The target is a thioesterase from Bradyrhizobium.

Target sequence: MPTLELSTAWLDFNGHLTERRFLQLCGSGTEYLLSHLGIGNEYRGRGSFYTLETHLSHLGELHAGDRVVVTTQVLSADEKRLHLFHVIRREFAEKPAATGEQMLIHVDAPTGRSAPVQGMVRERIQELAELHAHLPLPMQAGAGIRMRLSRTPTSATTREQVSR

Starting nanobody, numbered sequentially along the chain: QVQLVESGGGLVQAGGSLRLSCTASGRSISFFNMAWFRQAPGKERDRVSAIDGNGGSTWYHDSVKGRFTISRDNAKNTVYLQMNSLKPEDTAVYYCAASALVVFGTESPYSYWGQGTQVTVSS

The two are predicted to dock like this:
Amino acid sequence: MPTLELSTAWLDFNGHLTERRFLQLCGSGTEYLLSHLGIGNEYRGRGSFYTLETHLSHLGELHAGDRVVVTTQVLSADEKRLHLFHVIRREFAEKPAATGEQMLIHVDAPTGRSAPVQGMVRERIQELAELHAHLPLPMQAGAGIRMRLSRTPTSATTREQVSR
Amino acid sequence: QVQLVESGGGLVQAGGSLRLSCTASGRSISFFNMAWFRQAPGKERDRVSAIDGNGGSTWYHDSVKGRFTISRDNAKNTVYLQMNSLKPEDTAVYYCAASALVVFGTESPYSYWGQGTQVTVSS
């Protein structure tokens, strides 16, 4: 099991995790999931997943010495897209420190164009998506990546605003 | 959706060995983070060892490092705990647990639990 203890190199002068590092933690969760799906040496030369969109919500702070966990849920998948939701929190904490919602697309290596996932990786994605379909949807899922016209982007500051 | 059944517990002398098995049914556990927990009477349930769905990364509580080995066989839908050099302090009910989410880190929210198997180590 990888241990994700935050180093001081990841912190600002206030001792808080910098915003770009939350994106790195989401990326670690994505890479870990893709390895479970068989993306790697076994899939060499066929294709890879590229990130189309990421939406981050910063809900709490992380500090040096914190051990963190990234959980990843497949919200949906089709023949070439993979819709992921990550939750970042301290070990044993019930409240998340951040969430990251991502849309990925499979790109065929020979053509460089988006294309259906091939072989056993396609079947593993379907199996995982079916398994995760029985899990509750996260409260924040789809807020930044769904086709909603009435978002409240100006209220993003109220999510983290001290004067609330 | 997933049912976990432990086996292999029993009575053993201190210094002896046991191998626990946890067989899953209903779904493949190839994506699951799997763990062994134990609970002694009057104590809280503690995580003993864990193995990720990738099959390469393991974790051990300090009290069992070097004595216990976790492994998985996805073809048999089974997770094992090889327990060597057993001590009376290892006496507990051992539980198999699984996390349905893909988890990067050492702690998981475990959604599926077995019924447990008793391990008793006599001095």

All structures and binding effects here are computed rather than measured, and they may be mistaken.

Q: What does F31L do in the binder's CDR1?

A: The mutant ranks about level with the parent, the best design so far, which stays. F31 lies against the target's helical residues L37, R124, E127 and L128. Leucine keeps E127 and L128, gives up the others and reaches L131. Binder E107 also gains a salt bridge to target R89 and a hydrogen bond to the F92 backbone, which may offset the loss.

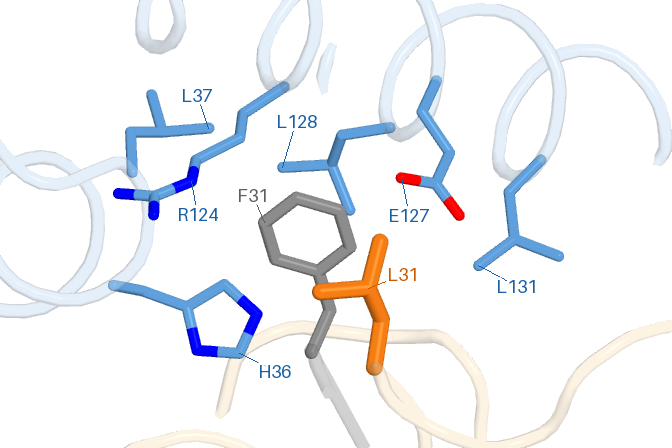
F31L near target L37, R124, E127, L128 and L131, with the old side chain gray, the new one orange and target residues blue. In every panel, a dashed line is a polar contact in that particular model; the text counts only contacts that most of the models share.

Q: What about P109Y, in CDR3?

A: The mutant is far less likely to bind, by the model. Proline rests against target T71, whereas with tyrosine the binder cannot be placed reliably. The bulky ring may not fit here.

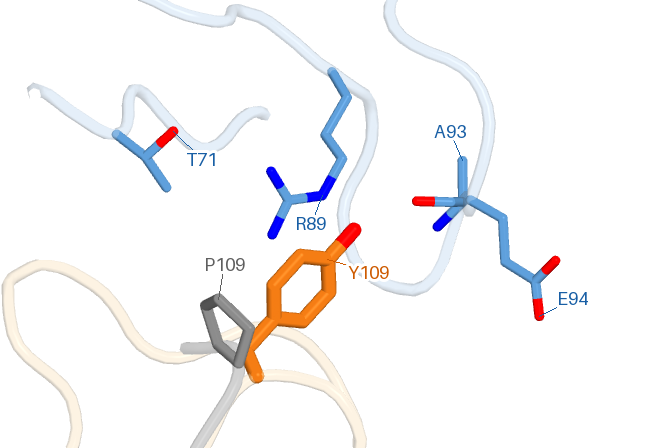
P109Y laid onto the parent's pose, with target T71, R89, A93 and E94.

Q: How does F31A fare?

A: It ranks far worse. No dependable complex emerges, but a methyl group presumably cannot cover the target surface around L37 and L128 as phenylalanine does.

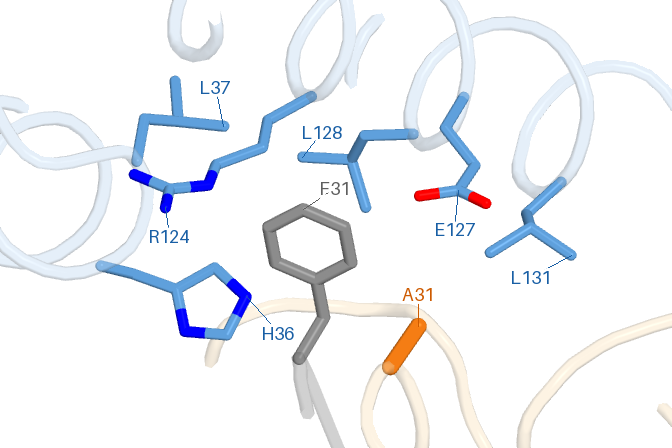
F31A with target L37, R124, E127 and L128.

Q: What happens with A100Q, in CDR3?

A: Predicted affinity is much lower. The backbone of A100 hydrogen-bonds to target H132. Glutamine could make that bond too, so its longer side chain may be the problem, though the mutant's pose is too uncertain to tell.

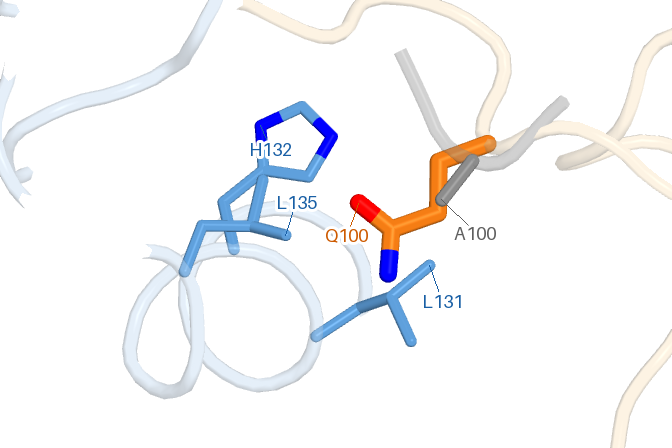
A100Q with target L131, H132 and L135.

Q: And D52Y, in CDR2?

A: This mutant is predicted to bind far more weakly, and its placement is uncertain. D52 touches target M1 and hydrogen-bonds to target Y32. A large ring may crowd them.

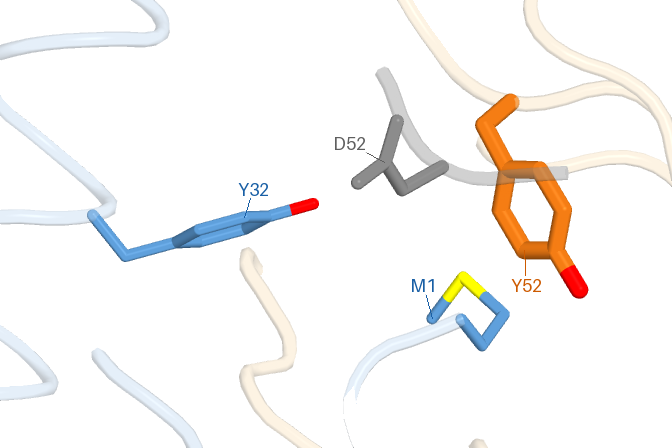
D52Y with target M1 and Y32.

Q: What does D52T do at the same position?

A: Predicted affinity is about unchanged, so the parent stays. Threonine only grazes target M1 and Y32, and binder T58 and W59 lose their hold on M1. Meanwhile, binder G105 and E107 gain hydrogen bonds to the backbones of target P2 and F92. The aspartate's own bond thus seems dispensable when the replacement is short.

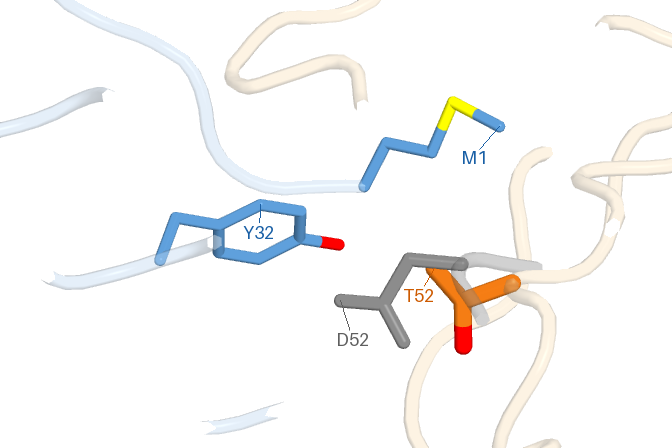
D52T with target M1 and Y32.

Q: What comes of S30Y, in CDR1?

A: The mutant is predicted to bind far more tightly and becomes the parent. Serine has no lasting contact with the target. Tyrosine lies along target R124 and hydrogen-bonds both to it and to the backbone of H36. Its ring and hydroxyl plausibly suit a site offering arginine's long side chain and polar partners. Binder E107 also gains bonds to target R89 and F92, but those appear with F31L too, without a better rank.

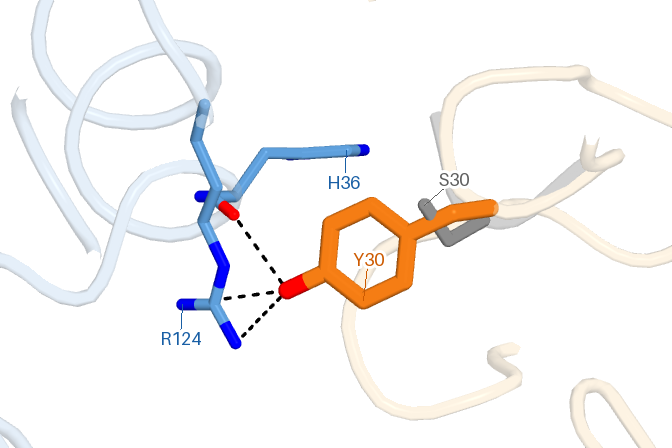
S30Y with target H36 and R124.

Q: With Y30 in place, what does N54Y do in CDR2?

A: It ranks worse. In this parent, N54 touches target Y32, S35 and H36 and hydrogen-bonds to S35. Tyrosine keeps only H36, so the compact amide probably fits better. A new salt bridge from binder R27 to target E130 does not make up the difference.

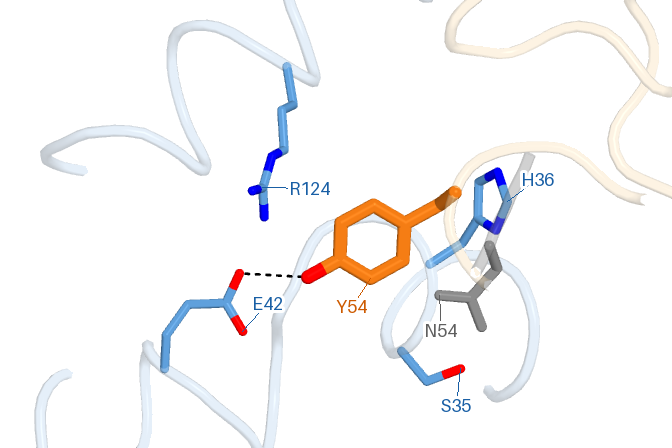
N54Y with target S35, H36, E42 and R124, the old binder laid onto the new pose.

Q: How does F31L fare in the Y30 parent?

A: Here predicted affinity is far lower. F31 now spans target H36, L37, R124, E127 and L128, while leucine holds just E127 and L128, without reaching L131 as it did before. Binder L101 also loses target T71, although F104 gains V70. Tolerance for a replacement appears to depend on its neighbors.

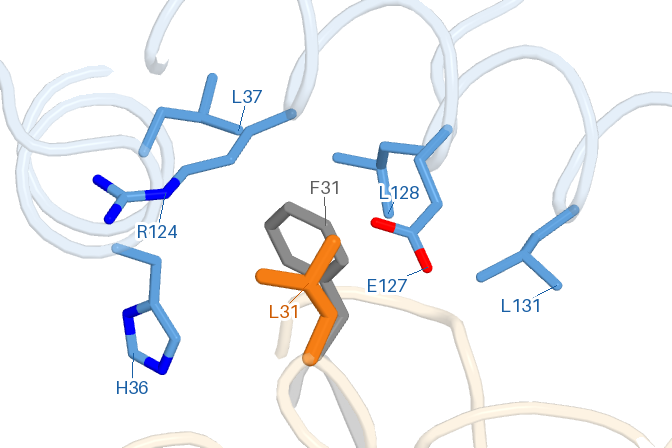
F31L with target H36, L37, R124, E127 and L128.

Q: What is the effect of G105R, in CDR3?

A: By the model, binding becomes much less likely. Glycine skims target M1, P2, V68 and V69, and arginine finds no stable partner. Binder S57 and T58 lose their hydrogen bonds to M1, and F31 loses target L37, despite new bonds from R27 to target E127 and from N54 to H36. The loop may need glycine's small size or flexibility.

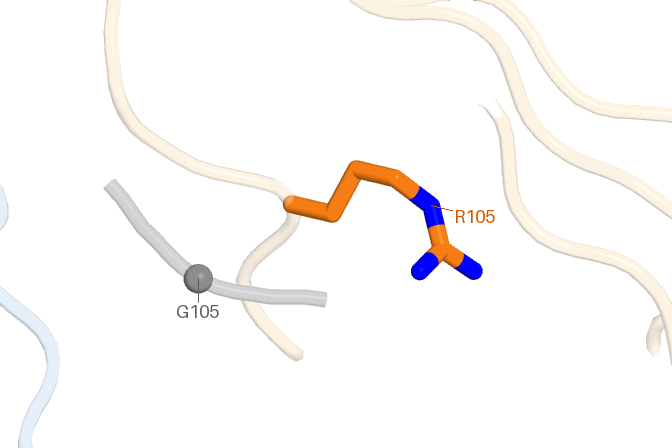
G105R, the old binder laid onto the new pose, with no target residue near enough to draw.

Q: What about S28E, in the binder's CDR1?

A: The mutant is predicted to bind more weakly. Serine brushes target E127, and glutamate makes no consistent contact. Repulsion between the acids is possible, but the contacts alone do not explain the drop.

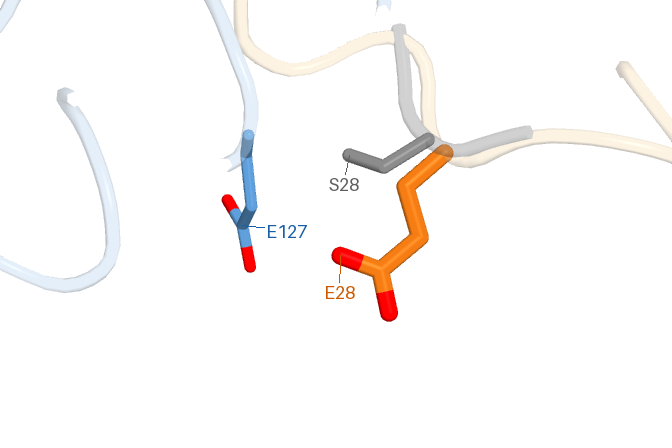
S28E with target E127.

Q: How does D52E compare with the parent?

A: It ranks far worse. Glutamate still touches target M1 and hydrogen-bonds to Y32, but binder T58 loses its backbone bond to M1 and L101 loses target T71. The extra methylene may push the binder out of position. Together with the tyrosine and threonine mutants, this suggests that length matters more here than charge.

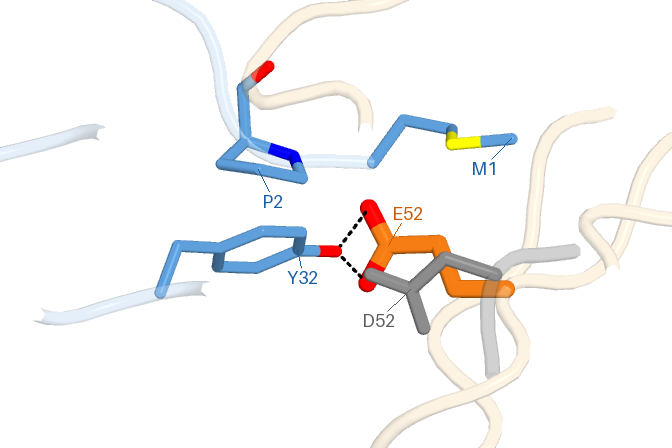
D52E with target M1, P2 and Y32.

Q: What does G53P do in CDR2?

A: The model finds it about as likely to bind as the parent, which is kept. Glycine hardly reaches target H36, whereas proline sits against it, and binder T106 gains target M1. The compact ring seems to fit, without a clear benefit.

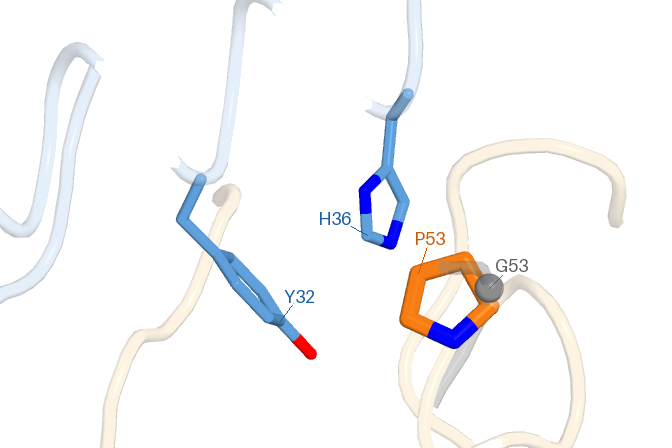
G53P with target Y32 and H36.

Q: What happens with F31V?

A: Predicted affinity falls sharply. Of the target patch under phenylalanine, valine keeps only L128. Binder Y30 also loses its hydrogen bond to target R124, and N54 loses H36, while contacts form elsewhere with M1 and L135. The ring at 31 may both cover the patch and steady its neighbors.

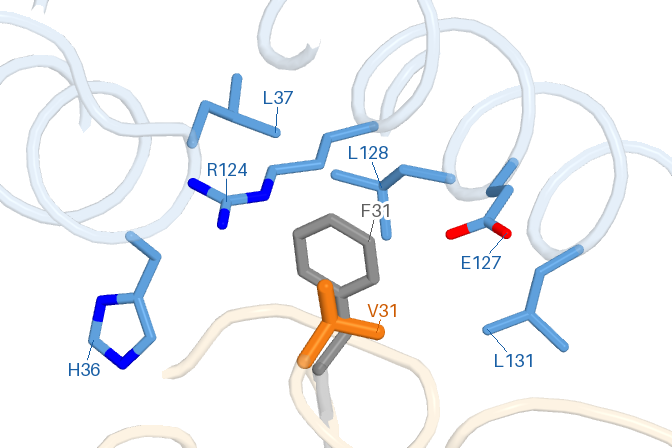
F31V with target H36, L37, R124, E127 and L128.

Q: And G53E?

A: This mutant is far less likely to bind, by the model. Glutamate meets target Y32 and H36 more fully than glycine does. Binder N54 gains a hydrogen bond to H36 and T106 gains target M1, but S57 loses its bond to the M1 backbone. Since proline is tolerated, the cost may lie in fitting a long, charged side chain against these rings.

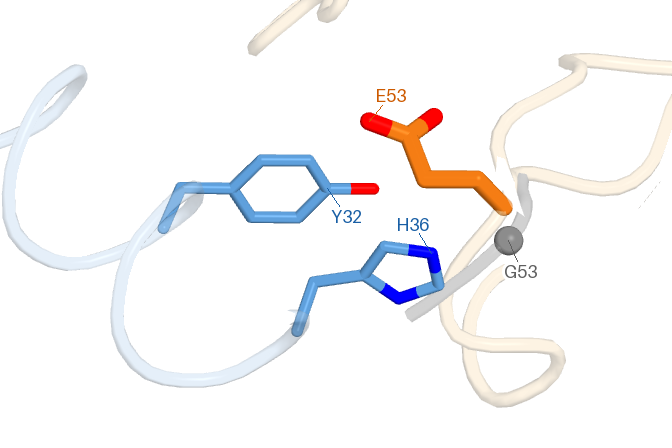
G53E with target Y32 and H36.

Q: What does P109Q do in CDR3?

A: Predicted affinity is higher, and the mutant becomes the parent. Proline by now only grazes target T71, whereas glutamine lies against E94, and the pose shifts. Binder R27 gains a salt bridge to target E127, F31 reaches L131, and framework R47 meets F92. In exchange, Y30 loses its hydrogen bond to target R124, T58 its backbone bond to M1, and V102 its contact with L33. A flexible polar side chain may let CDR3 resettle in a way that bulky tyrosine does not, although tyrosine is tested in a different parent.

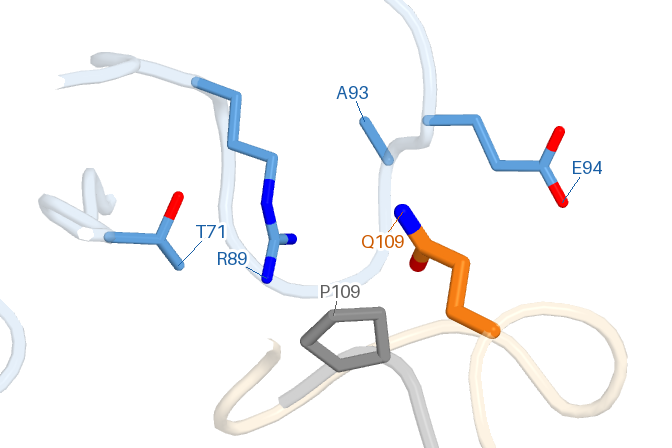
P109Q with target T71, R89, A93 and E94.

The best design overall carries S30Y and P109Q. It ranks far better than the start, and its interface is predicted with confidence.

Final sequence: QVQLVESGGGLVQAGGSLRLSCTASGRSIYFFNMAWFRQAPGKERDRVSAIDGNGGSTWYHDSVKGRFTISRDNAKNTVYLQMNSLKPEDTAVYYCAASALVVFGTESQYSYWGQGTQVTVSS

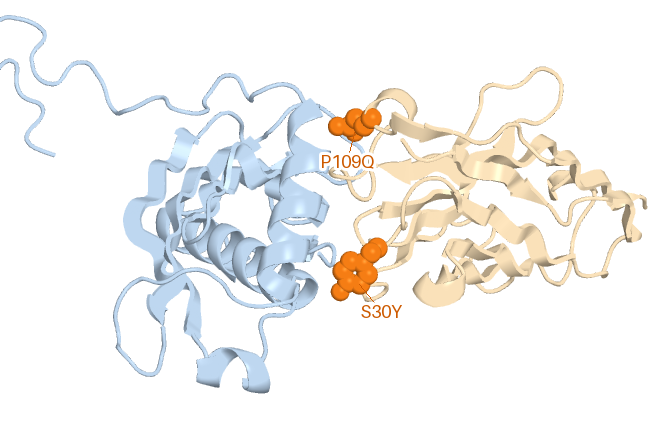
The whole final complex, with the target pale blue, the binder pale orange and the changed side chains as orange spheres.

For this target, the predictions favor aromatic side chains in CDR1. Binder F31 covers the helical patch of H36, L37, R124, E127, L128 and L131, while Y30 lies against R124 and hydrogen-bonds to the H36 backbone. Beside them, binder R27 pairs with target E127, and F32 touches L131.

In CDR2, the model prefers compact residues facing target M1, Y32 and H36: aspartate or threonine at 52, glycine or proline at 53, and asparagine at 54. In CDR3, it favors alanine at 100, glycine at 105 and glutamine at 109. That loop holds target H132, R89 and F92 through backbone hydrogen bonds, while binder T106, S108 and Q109 gather around target E94.

The predictions argue against shrinking binder F31, especially beside Y30, and against tyrosine at 52, 54 or 109, glutamine at 100, arginine at 105, and glutamate at 28, 52 or 53.